Interviewer: The target is an ApeI dehydratase-like domain-containing protein from an unclassified Bdellovibrio, possibly just one domain of it.

Target sequence: MIDLAKELSGTYTIRTKSDEALEVEIKPSPAWPYFSGHFPQMPVLPAVAMIDISQHFVQEMMQSKNLLSNISSFRIKNPVAPNDKVLVKIQKELKDQAGVPADTYHVSWVSCEGDKPLADISLQFLEL

Starting minibinder: MLQKVKKVTIIDENGETTEFYLDPEKNKVNKPLEAEFFEGSEELKEKLKEAILKGYTISIQFEH

Predicted complex (target, then binder):
């Protein structure tokens, strides 16, 4: 069982924060359990880690631990290695603006070097 | 708390959609995940690995 708050400690810096947006600079640690056995000669951050980390920071924006109702879109564009500097950009889209049943959190993972796209994730949560 | 997965959708590079409807009582997701993320469907596991490798769009719908 991974304690994500513990593993994230000391690995990130919040660049900007508002009610509608959050930008987090993260440097994945080679010591993260996500890399164990994935893969011995070419460590790659798995998709589940990107979802877990994205969900964690959206829940920090919400100041609540609402359950996911839907991962409406998830797409990996390039691999993420240990010690890569990545920027996780979160933008809230209100349900009325998007014509959907719940607010959508758009999460973009981008390399800090050269602005290379890494992943795009859209999340929706149950309301409390 | 386990979340029940009822549907996984994969959209390939040509926009073609593949849908997997799952029994939510047999597909409960833990955090963290191990090799048994989707119990009982080796085809889904293989299609997910391919989708991740090729950068296809994946959607996951939970039941509550």
């Amino acid at each position: 069982m991974i304690d994500l708050a513990k593993e994230l400690s000391g690995t990130y810096t919040i660049r900007t924060k508002s009610d509608e947006a959050l930008e987090v600079e993260i440097k994945p640690s080679p010591a993260w359990p996500y890399f164990s056995g994935h893969f011995p000669q070419m460590p790659v951050l798995p998709a589940v880690a990107m979802i877990d980390i994205s969900q964690h920071f959206v829940q920090e924006m919400m100041q609540s631990k609402n359950l996911l109702s839907n991962i409406s879109s998830f797409r990996i564009k390039n691999p993420v290695a240990p010690n890569d500097k990545v920027l996780v950009k979160i933008q809230k889209e209100l349900k009325d603006q998007a014509g959907v049943p719940a607010d959508t959190y758009h999460v973009s993972w981008v390399s800090c070097e050269g602005d290379k796209p890494l992943a795009d994730i859209s999340l929706q949560f149950l309301e409390l | 708390m386990l979340q029940k997965v009822k549907k996984v959708t994969i959209i390939d590079e040509n926009g073609e959609t593949t849908e997997f409807y799952l029994d939510p009582e047999k597909n409960k997701v833990n955090k963290p995940l191990e090799a048994e993320f989707f119990e009982g469907s080796e085809e889904l596991k293989e299609k997910l690995k391919e989708a991740i490798l090729k950068g296809y769009t994946i959607s996951i719908q939970f039941e509550h």

Designer: All structures and binding effects here are model predictions, not experimental findings.

Interviewer: The first step is K31N, in a binder loop. What happens?

Designer: Predicted affinity increases. K31 only grazes the target's D52, whereas N31 hydrogen-bonds to D52 and to the backbone of target V48, and also rests against V48. The short amide seems better placed on this helix than the long, flexible lysine. This design becomes the current lead.

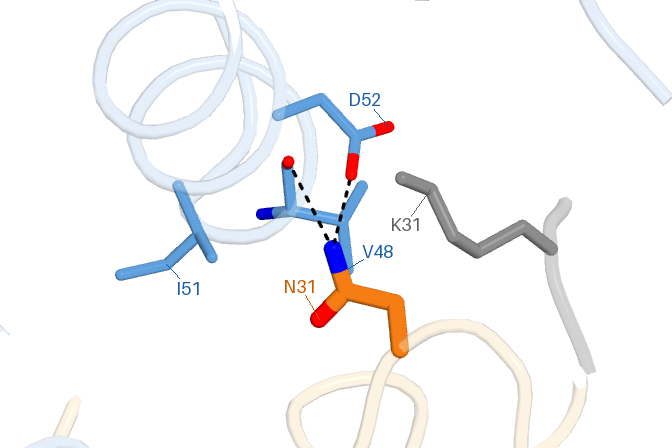
K31N beside target V48, I51 and D52, with the old binder laid onto the new pose; close-ups show old side chains in gray, new ones in orange and target residues in blue. Each close-up shows one of several predicted models, with close polar atoms joined by dashes; the text follows the consensus of the predictions, so the two can differ.

Interviewer: What about G55S, in another loop?

Designer: It ranks better and is carried forward. Serine keeps glycine's backbone hydrogen bond to target R75 and adds one to the backbone of target I76. That bond, from a small hydroxyl, probably outweighs the loss of packing between binder I52 and target A47.

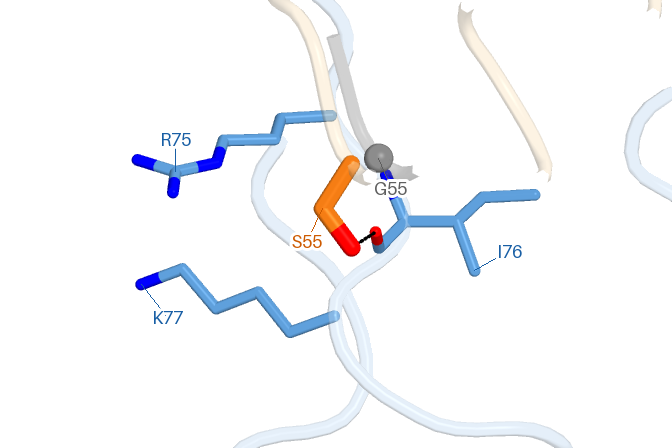
G55S with target R75, I76 and K77.

Interviewer: How does I58W fare, in the binder's third strand?

Designer: It ranks far worse. I58 pairs backbone to backbone with target F74 and nestles against that residue. With tryptophan, no reliable binding arrangement emerges, perhaps because the large ring cannot fit between the paired strands' side chains. Isoleucine stays.

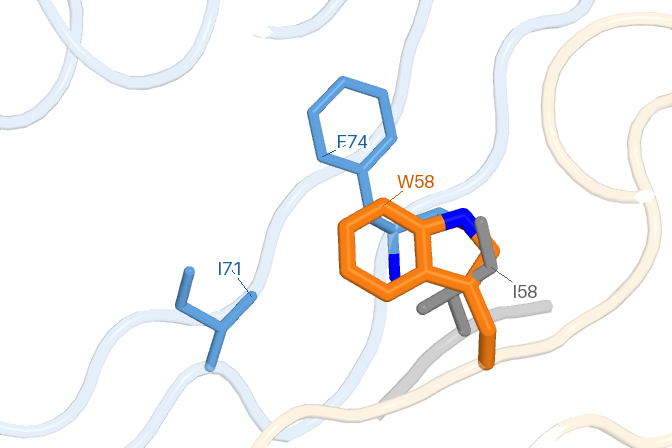
I58W with target I71 and F74.

Interviewer: And the loop mutation E34A?

Designer: Predicted affinity is essentially unchanged. E34 lies against target V48, while alanine hardly reaches it, so that contact appears to contribute little. The current lead keeps glutamate.

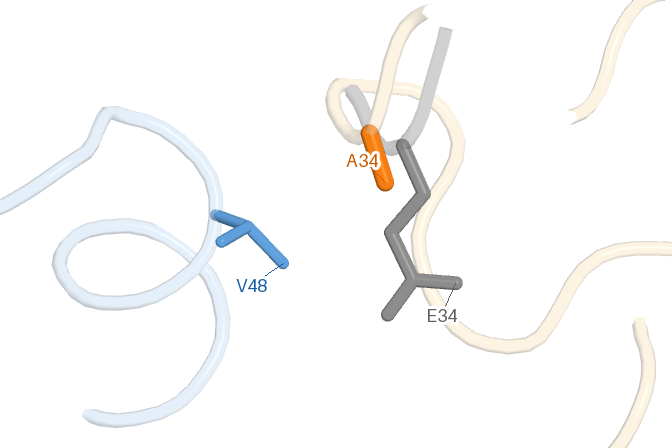
E34A with target V48.

Interviewer: What does I58V do in the third strand?

Designer: It is predicted to weaken binding. Valine preserves the backbone pairing with target F74 but, being a carbon smaller, loses the packing against it. The side chain seems to matter beyond the pairing, so I58 remains.

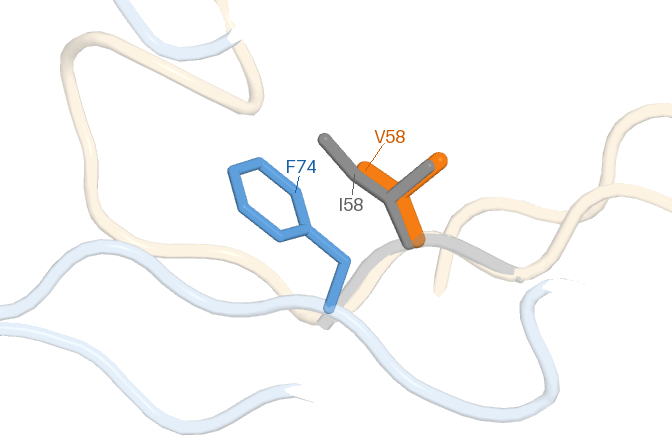
I58V with target F74.

Interviewer: Suppose the loop serine changes, with S55F.

Designer: Predicted affinity decreases sharply, and the mutation is dropped. Phenylalanine retains the backbone bond to target R75 and leans on I76 and K77, but gives up serine's hydrogen bond to I76. Binder N31 also loses its packing against target I51. The new nonpolar contact apparently cannot repay those losses.

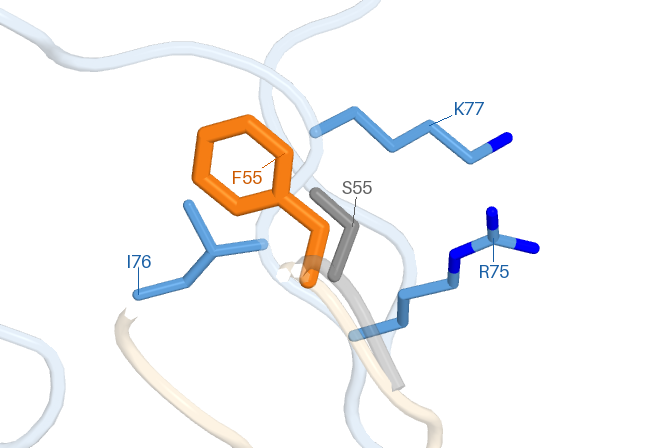
S55F with target R75, I76 and K77.

Interviewer: What comes of I58N?

Designer: This ranks far worse and is discarded. In place of isoleucine's pairing and packing with target F74, the prediction offers no dependable complex. Asparagine is close in size but polar, and likely a poor neighbour for an aromatic ring. Together, the variants suggest a need for a nonpolar side chain of about isoleucine's size.

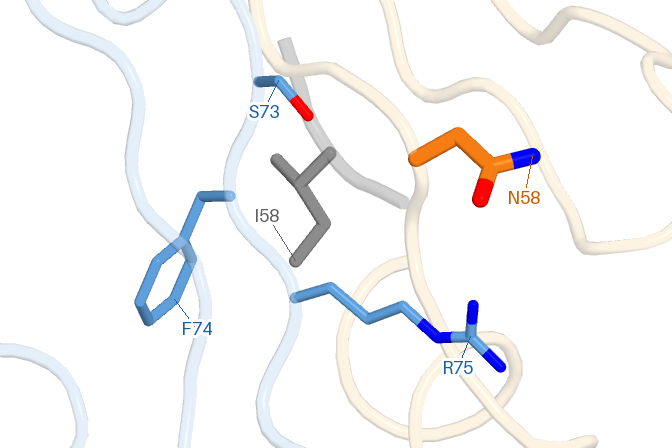
I58N, laid onto the earlier design's pose, with target S73, F74 and R75.

Interviewer: Next is Y56D, in the loop just before that strand.

Designer: Binding is predicted to weaken, so tyrosine stays. Both residues merely brush target F74 and R75, and the contacts don't explain the difference. Tyrosine may help support the binder's own fold.

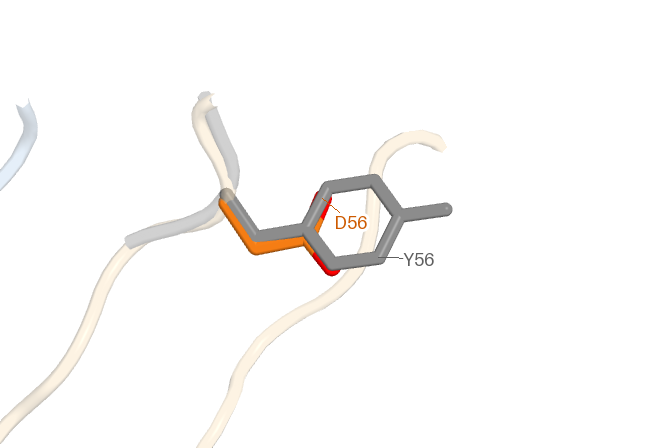
Y56D, with no target residue close enough to be drawn.

Interviewer: How about T57F, in the strand itself?

Designer: It ranks much worse and is set aside. T57 sits against target S73, but with phenylalanine the binder finds no convincing placement. Threonine is compact and branched in a way that suits strands, while a bulky ring may crowd the pairing.

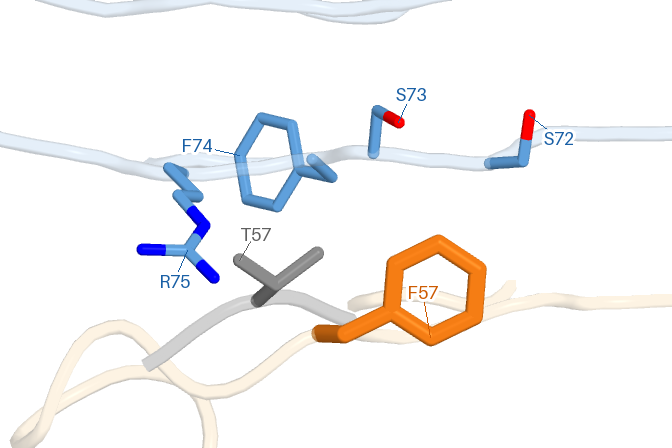
T57F with target S72, S73, F74 and R75.

Interviewer: What is the outcome for S55Y?

Designer: Tyrosine is predicted to weaken binding greatly, and serine is retained. Like phenylalanine, it keeps the backbone bond to target R75 and trades the I76 hydrogen bond for packing on I76 and K77. Elsewhere, binder Q3 loses its bond to the backbone of target L68, and binder I58 its packing with target F74. Both rings seem to unsettle the wider interface.

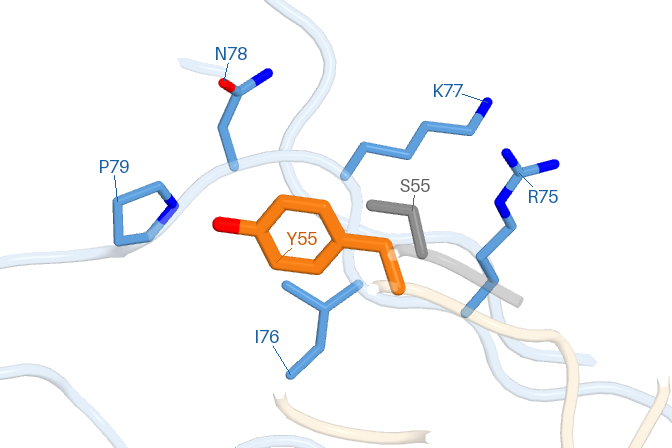
S55Y with target R75, I76, K77, N78 and P79.

Interviewer: At the binder's C-terminus, what does H64F do?

Designer: It ranks far worse, so the current lead stands. H64 touches target L67 and L126 and hydrogen-bonds to the backbone of L68. The phenylalanine variant yields no trustworthy complex. Its larger ring may fit badly here, though that is only an inference.

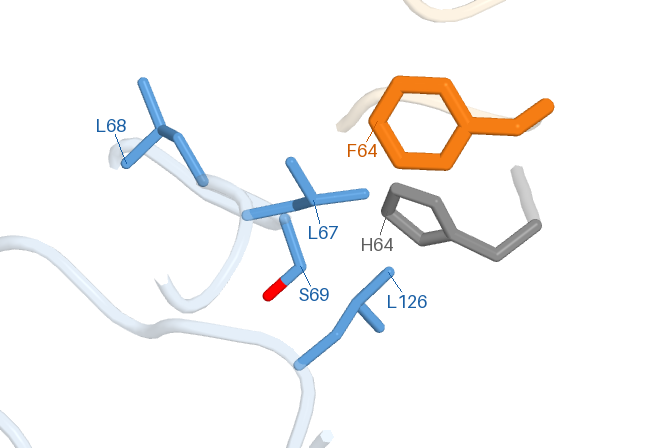
H64F with target L67, L68, S69 and L126.

Interviewer: And F62H, back in the third strand?

Designer: Predicted affinity decreases. F62 spreads across target L68, S69, N70 and I71, pairing with the S69 backbone. Histidine still contacts L68 and S69 and bonds to that backbone, but misses N70 and I71. Binder Q3 also loses its bond to target L68, and binder T57 its contact with target S73. A smaller, more polar ring probably covers this patch less well, and F62 is kept.

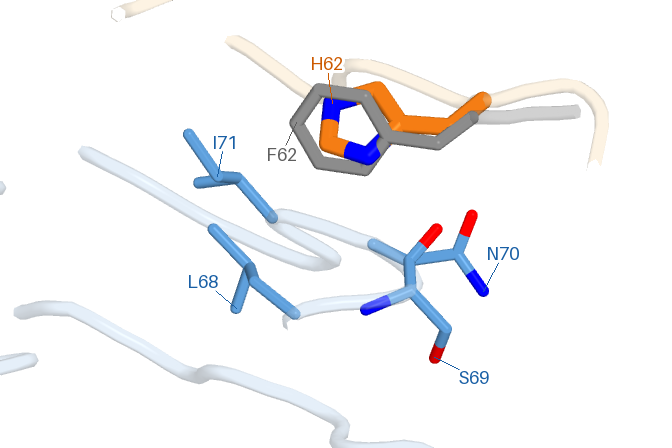
F62H with target L68, S69, N70 and I71.

Interviewer: Take L33A, in the loop containing N31.

Designer: That ranks worse and is not adopted. L33 fits against target A47, I51 and F74, a nonpolar patch where helix meets strand. Alanine makes no lasting contact, presumably because its methyl group falls short.

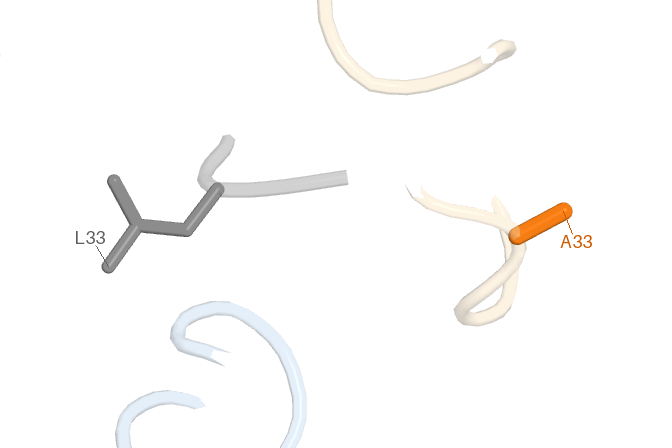
L33A, with the old binder laid onto the new pose and no target residue close enough to be drawn.

Interviewer: What about L33V?

Designer: Valine is also predicted to weaken binding. It only skims target V48, I51 and D52, instead of settling against A47, I51 and F74. Being nonpolar seems insufficient without leucine's reach, so L33 stays.

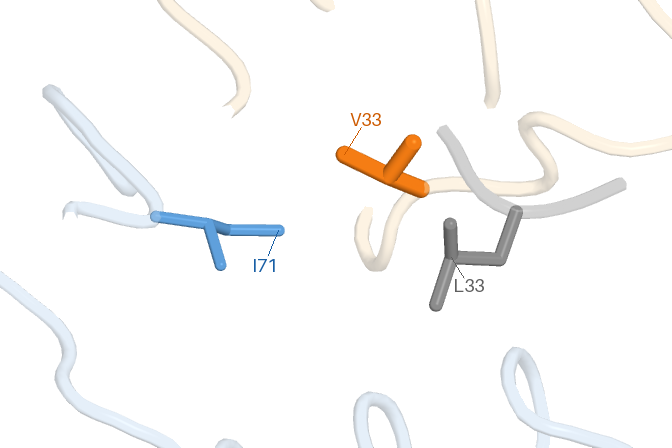
L33V with target I71, the old binder laid onto the new pose.

Interviewer: Further along that loop, how does A35I do?

Designer: Predicted affinity increases, making this the current lead. Neither residue has a persistent target contact, so the contacts don't account for the gain. The larger side chain might steady the binder's loop.

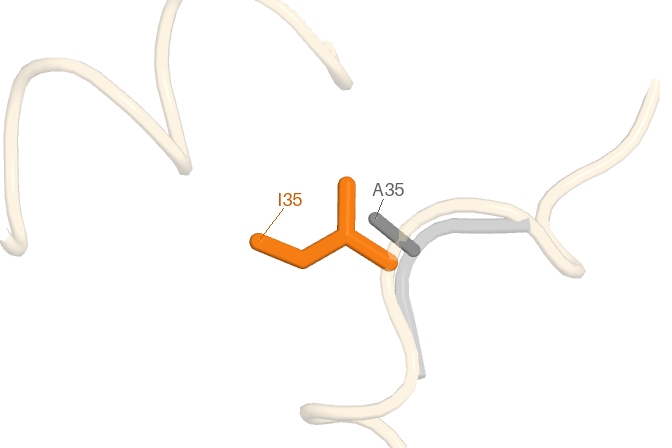
A35I, with no target residue close enough to be drawn.

Interviewer: And the nearby loop mutation F37S?

Designer: It is predicted to strengthen binding and joins the current lead. Again, neither side chain stays in touch with the target. Any benefit from swapping a ring for a small polar group is likely indirect.

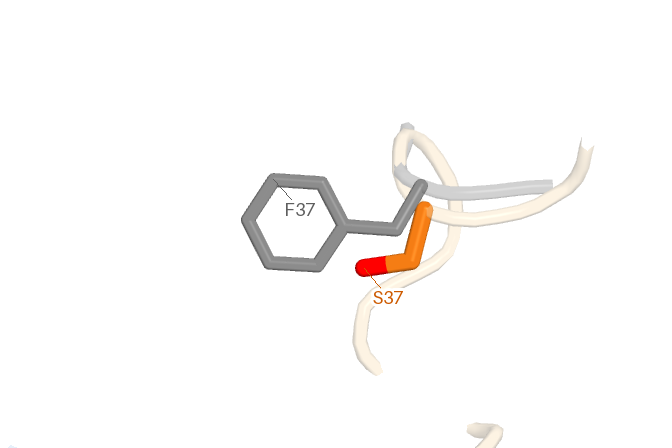
F37S, with no target residue close enough to be drawn.

Interviewer: What happens with H64V at the C-terminus?

Designer: It ranks about the same, so histidine is kept. In the current lead, H64 rests on target S69 and L126, and valine does likewise. Binder Q3 loses its contact with target L67 and its bond to L68, and binder P32 its packing against target I71, with little net effect. Since valine is tolerated, phenylalanine's trouble may be its size or shape rather than its nonpolar character.

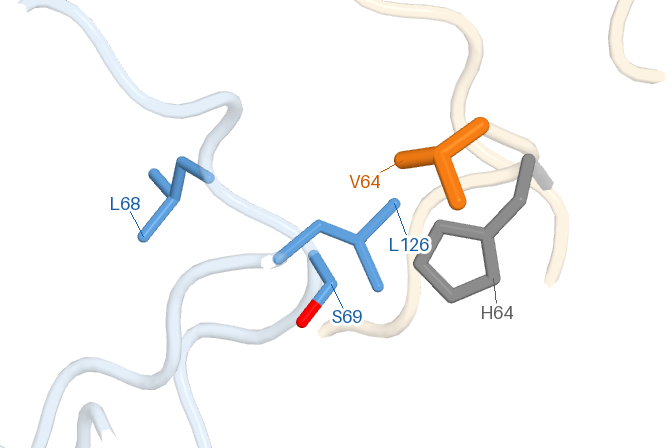
H64V with target L68, S69 and L126.

Interviewer: Which design is best overall?

Designer: The one combining K31N, G55S, A35I and F37S. It ranks far better than the start, and its interface is confidently predicted.

Final sequence: MLQKVKKVTIIDENGETTEFYLDPEKNKVNNPLEIESFEGSEELKEKLKEAILKSYTISIQFEH

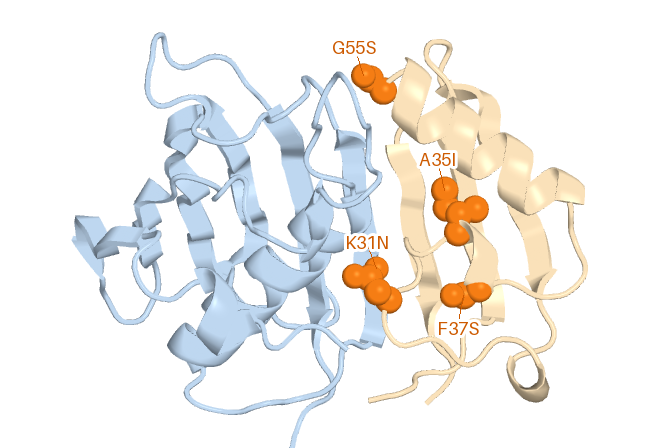
The whole final complex, with the target pale blue, the binder pale orange and side chains that differ from the start as orange spheres.

Interviewer: So what does this target want from a binder?

Designer: The predictions favor a strand paired along the target's edge, with binder I58, I60 and F62 bonded to the backbones of target F74, I71 and S69. They prefer a medium-sized nonpolar side chain at binder position 58, compact threonine at 57 and a nonpolar ring at 62. Against the target's helix, they favor a short hydrogen-bonding amide at binder position 31 and leucine's reach at 33. Serine at 55 adds a bond to the target's I76 backbone. Away from close contact, the binder does better with I35, S37 and Y56, for unclear reasons.

The changes to avoid, by these predictions, are bulky aromatics at binder positions 55, 57, 58 and 64, shorter side chains at 33 and 58, and polar replacements at 58 and 62.